# What does the strand-and-helix face of an Mth938-like domain protein ask of an antibody?

The difficulty here is that one small site asks for several chemistries at once. The target, Mth938-like domain-containing protein, offers strands with exposed backbone and a few greasy side chains. Next to them are helices where acidic, basic and nonpolar groups sit close together. A binder has to cover the greasy part without stranding charge on it, and still satisfy the polar groups nearby.

Nothing below was measured: the structures are predicted, and binding effects are judged from how those modelled interfaces score.

Target sequence: MAVPKIDSYHFGMIVIDGRPYLRDVIIYPDRVEGKWWREEGHSVAPADVWEVLQSPPEVLVIGQGSAGRMEVPDETRQRLRQAGIEVIAEPTARACETYHRLCEKRRVVAALHLTC

Starting antibody, heavy and light variable domains: VH: EVQLVESGGGLVQPGGSLRLSCAASGFNFEFYLIHWVRQAPGKGLEWVAGILPLLGNTYYADSVKGRFTISADTSKNTAYLQMNSLRAEDTAVYYCARDHQWSIGALGYWGQGTLVTVSS VL: DIQMTQSPSSLSASVGDRVTITCRASQDIGYSLAWYQQKPGKAPKLLISWASLLASGVPSRFSGSGSGTDFTLTISSLQPEDFATYYCQQAHSEPWTFGQGTKVEIK

Co-folded model of the target and the binder:
């Protein structure tokens, strides 16, 4: 089956397979979760990616917001690495480009923060 | 083969009105911000207005708020700039532009421009 | 509004020179910075988005760097077709403001 395709990204909105999302998202190989919620708005704890840890992709691409200010703490990076997941954390526009380049070649999940 | 073609420019008197059109092709019109950027003769670039057709969100520079209205007709893949209460300072080449795919506000595609002259 | 200040306003250079243009934002814009090239009578052309991402079809002699408030466009070996005016633009928040431009001229 075709993986989700990002059509465009704007501050506060991402269009995936023709559908707009106005909240943070996680793109899985087979679906899009339109409400990625985190306990701390500008930090990714292991609990915020627990579903990713339960079904590990090869690569987790993390969009850190438009200015790259969302933190991915060392604890979270280590948990993901221990699960065999390559972590790429970038400002969200760059994360979209990375997802675009990888999504048909590898099993990729993208967790994207859409604002600051 | 993204294409943007502006039309509707011309000579108008101060206080007058003019409507610019931007006909778009080669992409899914609704998914991208469409912008108007102007350049007065011999001057730099000035962003004027933007619209996201899918949601209808509109954005304006302070210099044109209340006088200009941006709109889109998705059935025609066309954006419009209604310019009212025109002033001499509005004299410029008006470009239509589209966002780069993943860079909000970065203008990846441009039309050739249409000249608006506001003169008595 | 975020003000964008380019330096220098103009410069003269020879083919083969390394050219550096700077752009300063009045507040932190992260990586949300674009560079454009414009030749007389033509529409601007996007060179670089997101401070450093080269647009499709743009020669590799162009590069961008910086984040936050200070940004640089570099042309590593100036070519005859590079004589033009260059603009920076913040893409962080509306109104999406431009720098005043830098004219690159033949020495």
């Amino acid at each position: 089956m075709a993986v989700p395709k990002i059509d465009s990204y704007h501050f506060g909105m991402i269009v995936i397979d023709g559908r707009p999302y106005l909240r943070d998202v996680i793109i899985y190989p087979d679906r899009v979760e339109g409400k990625w919620w985190r306990e701390e708005g500008h930090s990714v704890a292991p609990a915020d990616v627990w579903e990713v840890l339960q079904s590990p992709p090869e690569v987790l691409v993390i969009g850190q917001g438009s200015a790259g200010r969302m933190e991915v703490p060392d604890e979270t990076r280590q948990r993901l690495r221990q699960a065999g997941i390559e972590v790429i954390a970038e400002p969200t526009a760059r994360a979209c480009e990375t997802y675009h380049r990888l999504c048909e070649k590898r099993r990729v999940v993208a967790a994207l923060h859409l604002t600051c | 083969e993204v294409q943007l073609v502006e039309s509707g420019g011309g000579l108008v008197q101060p206080g007058g009105s003019l409507r610019l059109s931007c006909a778009a092709s080669g992409f899914n019109f609704e998914f991208y911000l469409i912008h108007w950027v102007r350049q007065a003769p011999g001057k730099g670039l000035e962003w004027v207005a933007g619209i996201l057709p899918l949601l209808g969100n509109t954005y304006y520079a302070d210099s044109v708020k209340g006088r200009f209205t941006i709109s889109a007709d998705t059935s025609k893949n066309t954006a419009y700039l209604q310019m009212n209460s025109l002033r001499a300072e509005d004299t410029a080449v008006y470009y239509c532009a589209r966002d780069h795919q993943w860079s909000i506000g970065a203008l990846g595609y441009w039309g050739q421009g249409t000249l608006v002259t506001v003169s008595s | 509004d975020i003000q964008m200040t380019q330096s220098p306003s103009s410069l003269s250079a020879s083919v083969g020179d390394r050219v550096t243009i700077t752009c300063r934002a009045s507040q932190d814009i992260g990586y949300s910075l674009a560079w454009y090239q414009q030749k007389p009578g033509k529409a601007p052309k996007l060179l670089i988005s997101w401070a450093s991402l080269l647009a499709s079809g743009v020669p590799s002699r162009f590069s961008g760097s910086g984040s936050g408030t200070d940004f640089t466009l570099t042309i590593s070996s100036l070519q005859p077709e590079d004589f033009a005016t260059y603009y920076c633009q913040q893409a962080h928040s509306e109104p999406w403001t431009f720098g005043q431009g830098t004219k690159v001229e033949i020495k």

Numbering runs sequentially along each chain, so it won't match antibody schemes such as Kabat.

In the starting model, heavy Phe31, Leu52 and Leu54 cover target Val15, Met13 and Pro20. Heavy Asp99 and Gln101 hydrogen-bond along the strand at His10 and Asp7. Heavy Trp102 lies against the helices, and light Trp50 touches target Pro91 and Arg94.

## CDR-H1 and CDR-H2 over the strands

The first design pairs heavy Phe31Arg with light Gly30Leu. Phe31 packs on target Val15 and Gly18, and its backbone hydrogen-bonds to Ser8 and His10; light Gly30 has no steady contact. Binding is expected to decrease relative to the baseline, which stays put. Neither new residue is placed confidently. Arginine probably suits this spot poorly because it sets a charge over nonpolar Val15.

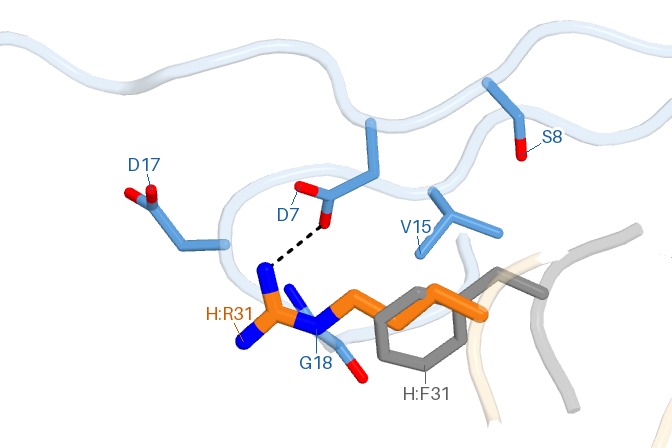
Heavy Phe31Arg, with the old side chain in gray, the new one in orange and target residues including Ser8, Val15 and Gly18 in blue. Here and below, any dashes link polar atoms that lie close in one sampled model; the discussion ignores those that don't recur across predictions.

Next come heavy Leu55Val and light Tyr31Phe. Leu55 packs on target Leu22, while light Tyr31 touches nothing steadily. This design likely ranks below the baseline as a binder, so neither edit is kept. The new side chains have no reliable placement, and the modest contact at stake doesn't explain the drop.

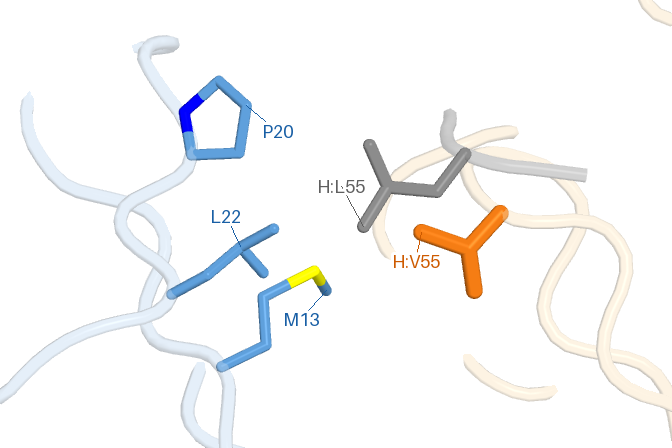
Heavy Leu55Val near target Met13, Pro20 and Leu22.

## CDR-H3 against the helices

Now heavy Gln101Glu plus heavy Trp102Thr. The Gln101 side chain hydrogen-bonds to the backbone of Asp7, and its own backbone pairs with that of Tyr9. Trp102 packs on Ile6, Cys96, Glu97 and His100, and also hydrogen-bonds to Glu97. Prediction: probably a worse binder, and the baseline stands. The model is unsure of both replacements. A likely factor is that threonine has no aromatic surface to lay against the helices, though the pair can't be separated.

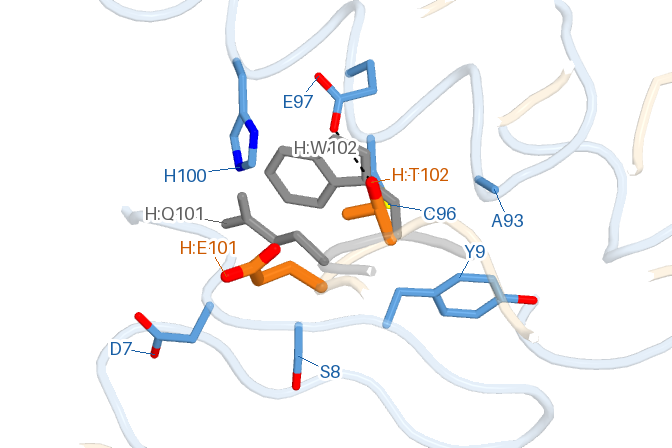
Heavy Gln101Glu and Trp102Thr near target Asp7, Cys96, Glu97 and His100.

Heavy Trp102Phe is tried with light Ser32Thr. Trp102 has the contacts just described; light Ser32 has none that are steady. Predicted recognition of the target is better, and both edits go into the baseline. Phe102 keeps the packing on Ile6, Cys96, Glu97 and His100 and adds Ser8, but the hydrogen bond to Glu97 is gone. Light Thr32 still touches nothing steadily. Elsewhere heavy Leu52 gains His10, while the Gln101 backbone pairing with Tyr9 and light Trp50's contact with Pro91 disappear. My inference is that an aromatic ring matters more here than tryptophan's extra hydrogen bond.

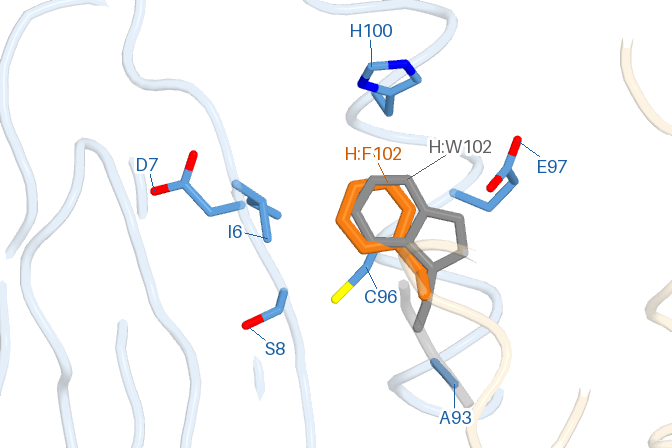
Heavy Trp102Phe near target Ile6, Ser8, Cys96, Glu97 and His100.

Heavy Phe102Thr comes with light Leu53Asn. Phe102 has the packing above, and light Leu53 packs on Glu97 and Arg101. The modelled verdict is strongly destabilizing for binding, so the baseline is unchanged. Neither new residue gets a trustworthy position. Both edits swap a larger nonpolar side chain for a smaller polar one, which probably costs packing on the helices; which swap hurts more is unknown.

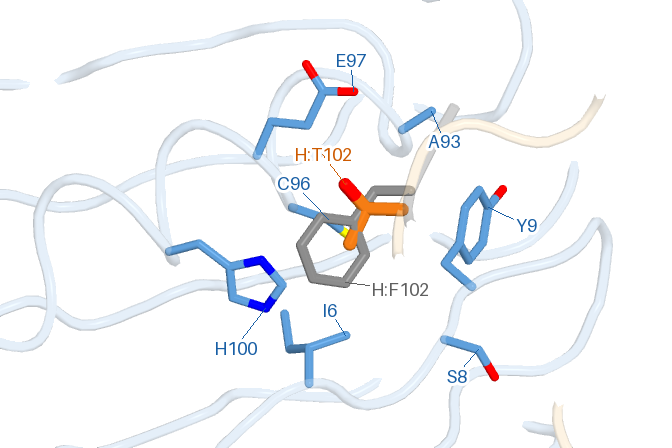
Heavy Phe102Thr near target Ile6, Ser8, Cys96, Glu97 and His100.

## CDR-H1 and CDR-H2 revisited

Heavy Phe31Trp goes in with heavy Leu52Ile. Phe31 packs on Val15 and Gly18 with a backbone hydrogen bond to Ser8, and Leu52 packs on His10 and Met13. Binding is expected to fall far below the baseline, which is retained. No dependable contacts can be read for either replacement. Tryptophan may simply be too bulky for the space phenylalanine fills, but isoleucine could share the blame.

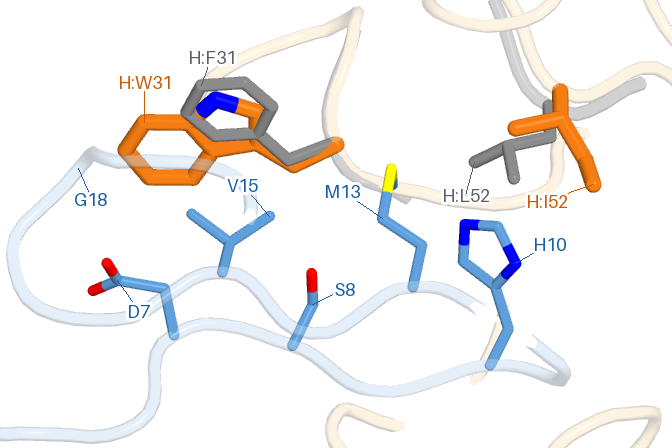
Heavy Phe31Trp and Leu52Ile near target Ser8, His10, Met13 and Val15.

The next design has heavy Phe31Thr and heavy Leu55Ala. Phe31 holds the same contacts, and Leu55 now packs on Met13. It likely ranks far below the baseline as a binder, and neither edit survives. Both new side chains are left without a clear placement. Threonine is much smaller than phenylalanine and probably covers less of Val15.

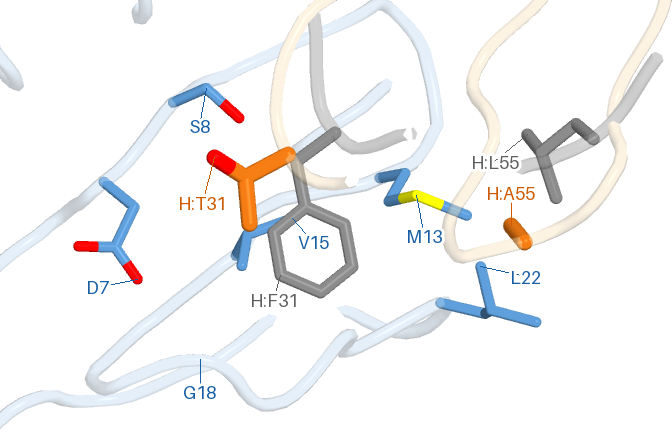
Heavy Phe31Thr and Leu55Ala near target Ser8, Met13, Val15 and Leu22.

Heavy Leu54Phe is paired with light Ala91Val. Leu54 packs on Met13 and Pro20; light Ala91 makes no steady contact. Prediction: probably a better binder, so both edits are carried forward. Phe54 keeps Met13 and Pro20 and reaches Leu22 as well, while Phe31 loses Gly18. Light Val91 still has no steady contact. The bigger nonpolar ring likely helps by covering more of this greasy patch.

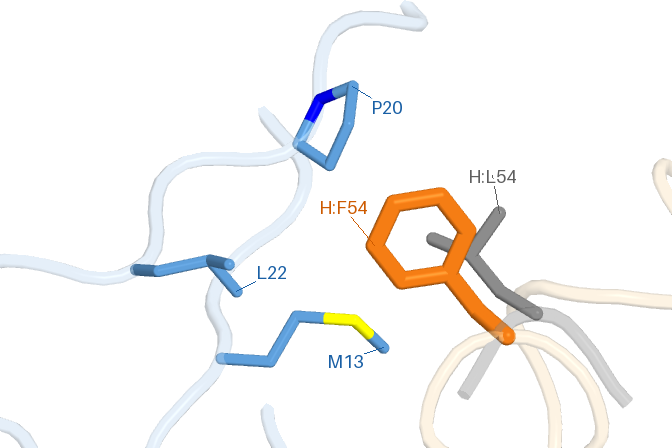
Heavy Leu54Phe near target Met13, Pro20 and Leu22.

Then heavy Phe31Tyr with heavy Leu55Met. Phe31 packs on Val15 and Pro20 and keeps its backbone hydrogen bond to Ser8; Leu55 packs on Met13. Predicted recognition of the target is intact, about level with the baseline, and the edits aren't adopted. Every one of those contacts is preserved. That fits the chemistry: tyrosine retains the aromatic ring, and methionine is still nonpolar.

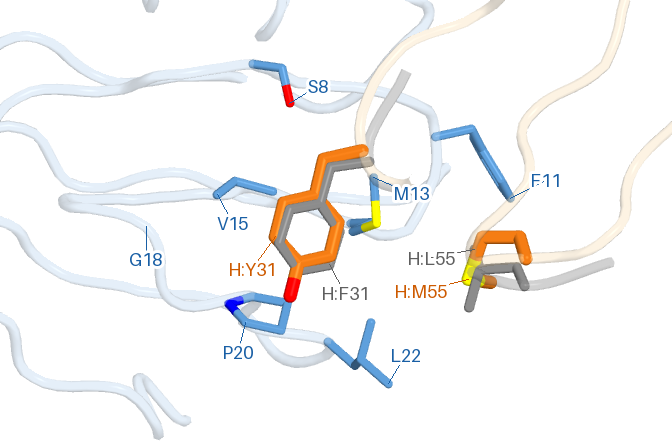
Heavy Phe31Tyr and Leu55Met near target Ser8, Met13, Val15 and Pro20.

Heavy Phe31Leu is combined with heavy Leu52Phe. Phe31 has the contacts just listed, and Leu52 packs on His10 and Met13. In the model this is strongly destabilizing for binding, and the baseline holds. Neither side chain is confidently positioned. Leucine is nonpolar but has no ring, which may be what position 31 misses; the larger Phe52 is an equally open suspect.

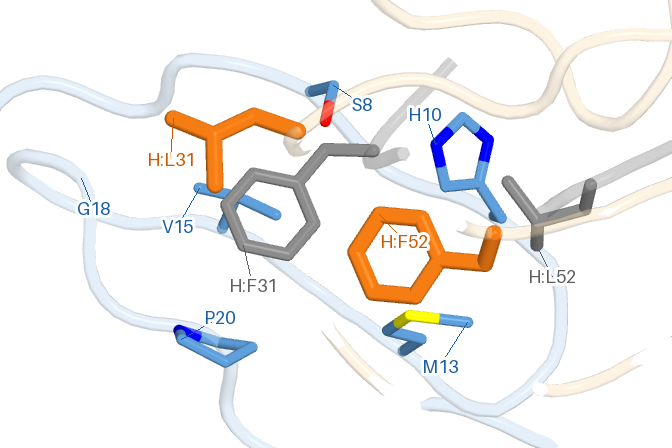
Heavy Phe31Leu and Leu52Phe near target Ser8, His10, Met13 and Val15.

## CDR-H3, the light chain and the strand edge

Heavy Leu55Ile and heavy Phe102Leu come together. Leu55 packs on Met13, and Phe102 on Ile6, Ser8, Cys96, Glu97 and His100. Binding is expected to drop far below the baseline, which remains. Here the contacts are readable: Ile55 shifts to Leu22, Leu102 loses only Ser8, and heavy Ser103 gains a hydrogen bond to Glu97. So contacts alone don't account for so large a loss. The missing aromatic ring at 102 is a plausible contributor.

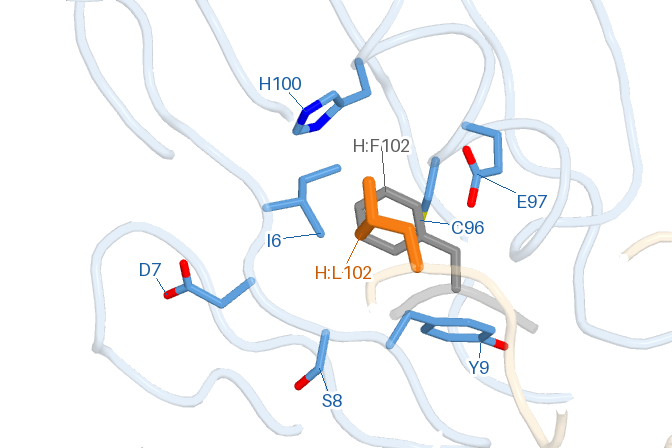
Heavy Phe102Leu near target Ile6, Ser8, Cys96, Glu97 and His100.

Heavy Phe54Asp meets light Trp50Leu. Phe54 packs on Met13, Pro20 and Leu22; light Trp50 packs on Ala93 and Arg94. This design likely ranks far below the baseline as a binder, and both edits are dropped. No reliable contacts emerge for either. Aspartate probably does badly by placing a negative charge against a nonpolar patch, but the light-chain edit may matter too.

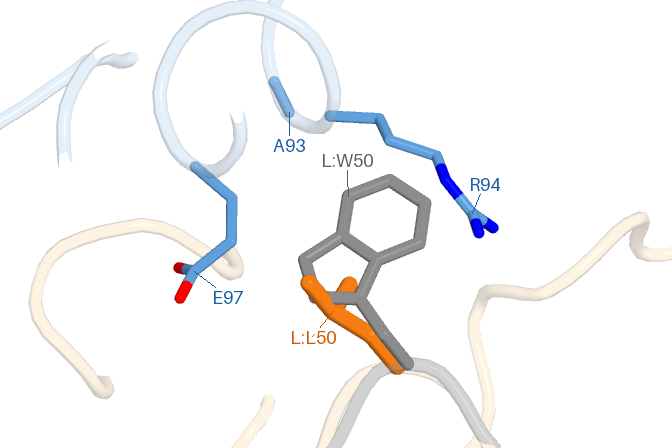
Light Trp50Leu, laid onto the earlier design's pose, near target Ala93, Arg94 and Glu97.

Heavy Leu55Asn is tried with heavy Asp99Glu. Leu55 packs on Met13, and Asp99 hydrogen-bonds to His10. Prediction: probably a better binder, and both edits join the baseline. Asn55 has no steady target contact, Glu99 keeps the bond to His10, Tyr32 now packs on Asp7, and Leu52 lets go of Met13. Glutamate preserves the acidic partner for His10, but the contacts don't show why the pair improves.

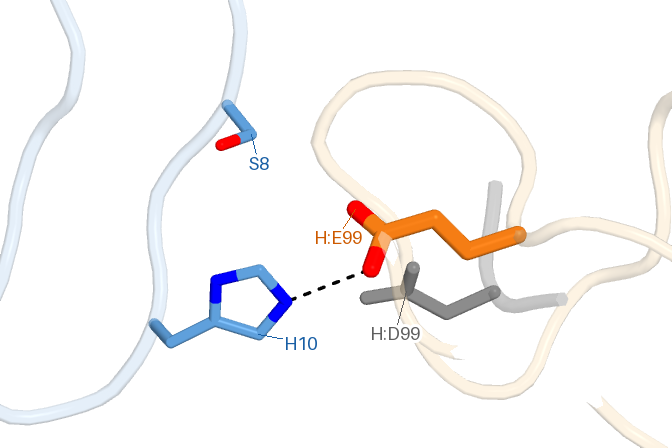
Heavy Asp99Glu near target Ser8 and His10.

Heavy Gln101Ile is joined by light Trp50Tyr. The Gln101 side chain hydrogen-bonds to the backbone of Ile6 and Asp7, and light Trp50 packs on Ala93 and Arg94. Predicted recognition of the target is much poorer, so the baseline keeps both original residues. Neither replacement settles into a confident position. Tyrosine's smaller ring may cover less of the helix than tryptophan's, though the isoleucine could be responsible.

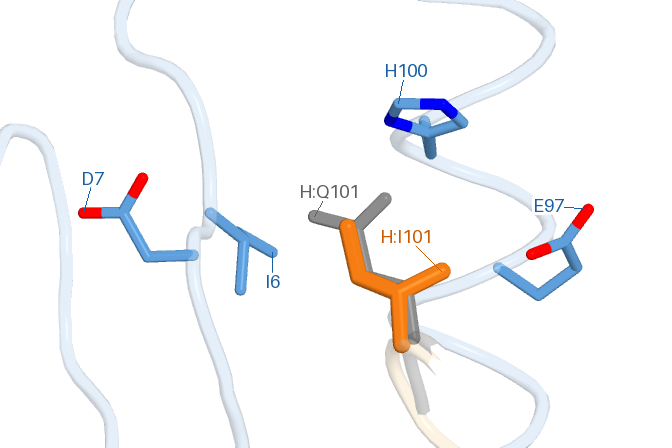
Heavy Gln101Ile near target Ile6, Asp7, Glu97 and His100.

Two prolines follow, heavy Gln101Pro and heavy Ile104Pro. Gln101 has the hydrogen bonds just given, and Ile104 packs on His10. The computed verdict is neutral for binding, and the edits aren't adopted. Pro101 only grazes Glu97, Pro104 still packs on His10, Leu33 gains His10, and Tyr32 loses its hydrogen bond to the Asp7 backbone. With that much polar contact gone, the level result isn't explained by the contacts.

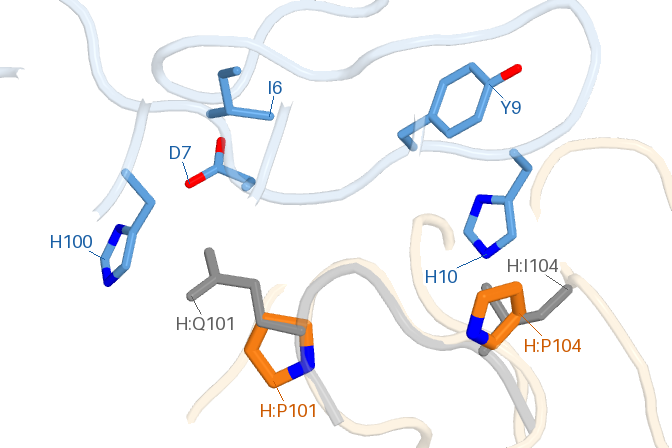
Heavy Gln101Pro and Ile104Pro near target Ile6, Asp7, His10 and His100.

Heavy Leu52Ser is paired with light Leu53Phe. Leu52 packs on His10, and light Leu53 on Glu97 and Arg101. Binding is expected to be far weaker than the baseline's, which stays. Neither new side chain has a dependable placement. Serine is small and polar, so it probably gives up nonpolar packing, but Phe53 can't be cleared.

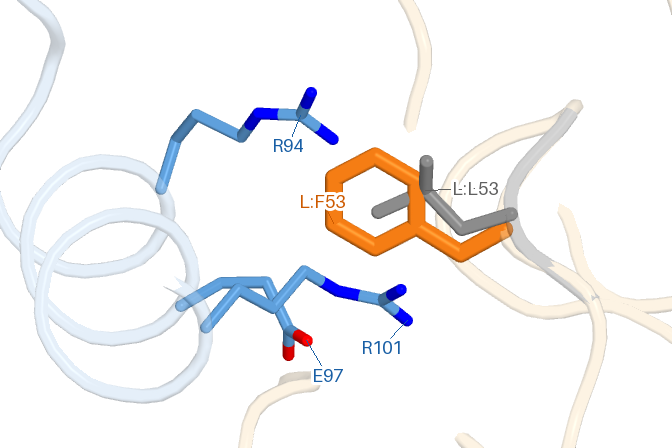
Light Leu53Phe, laid onto the earlier design's pose, near target Arg94, Glu97 and Arg101.

Heavy Phe31Glu arrives with heavy Phe54Ile. Phe31 packs on Val15 and Pro20 with its backbone bonded to Ser8, and Phe54 packs on Met13. It likely ranks far below the baseline as a binder, and neither edit is taken. The model gives no clear position for either. A negative charge beside Val15 and Pro20 is the likeliest problem.

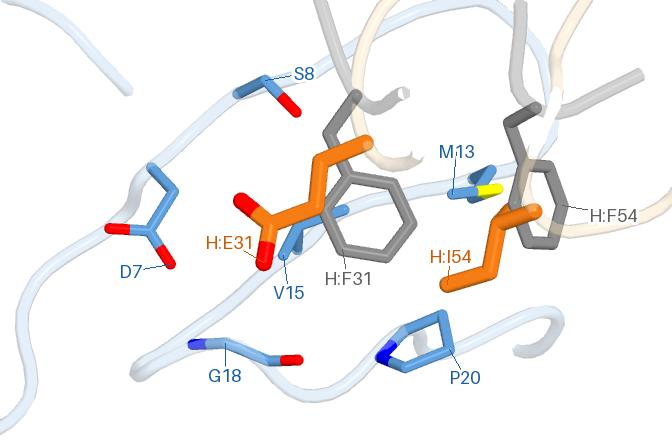
Heavy Phe31Glu and Phe54Ile near target Ser8, Met13, Val15 and Pro20.

## The assembled interface

The best design overall therefore carries heavy Leu54Phe, Leu55Asn, Asp99Glu and Trp102Phe, with light Ser32Thr and Ala91Val. It is predicted to bind far better than the start, with moderate confidence in its interface.

Final antibody, heavy and light variable domains: VH: EVQLVESGGGLVQPGGSLRLSCAASGFNFEFYLIHWVRQAPGKGLEWVAGILPFNGNTYYADSVKGRFTISADTSKNTAYLQMNSLRAEDTAVYYCAREHQFSIGALGYWGQGTLVTVSS VL: DIQMTQSPSSLSASVGDRVTITCRASQDIGYTLAWYQQKPGKAPKLLISWASLLASGVPSRFSGSGSGTDFTLTISSLQPEDFATYYCQQVHSEPWTFGQGTKVEIK

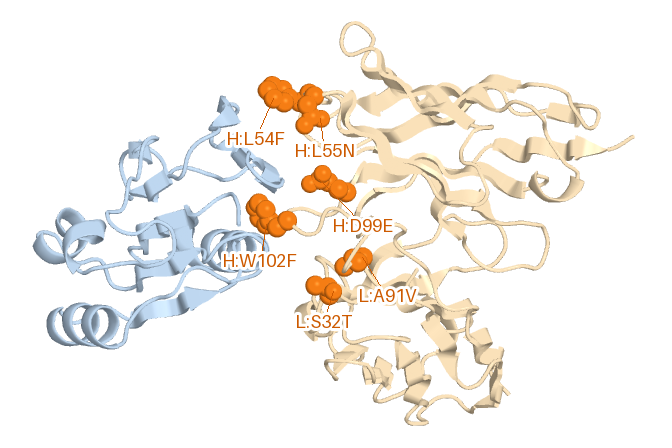
The whole final complex, target in pale blue and binder in pale orange, with side chains that differ from the start as orange spheres.

## What this target wants from a binder

The predictions favor an aromatic residue at heavy 31, over target Val15 and Pro20. Phenylalanine and tyrosine both hold up; arginine, glutamate, threonine, leucine and the bulkier tryptophan all appear in losing pairs. At heavy 54, phenylalanine is favored over Met13 and its greasy neighbors, and aspartate is one to avoid. Leucine at heavy 52 is the safe choice, since isoleucine, phenylalanine and serine each sit in a poor design, never tested alone.

Against the helices, heavy 102 favors phenylalanine, over tryptophan and especially over threonine or leucine. Heavy 99 should stay acidic to keep its bond to His10. On the light chain, Trp50 by Ala93 and Arg94 and Leu53 by Glu97 and Arg101 look worth keeping, though their replacements were always tested with a heavy-chain edit.

Two positions call for restraint. Heavy 55 doesn't seem to need a target contact: asparagine sits in a winning pair without one. Glutamine at heavy 101 makes sensible hydrogen bonds, yet proline there came out level, so those bonds may not be essential. Because the edits came in pairs, testing them singly is the natural next step.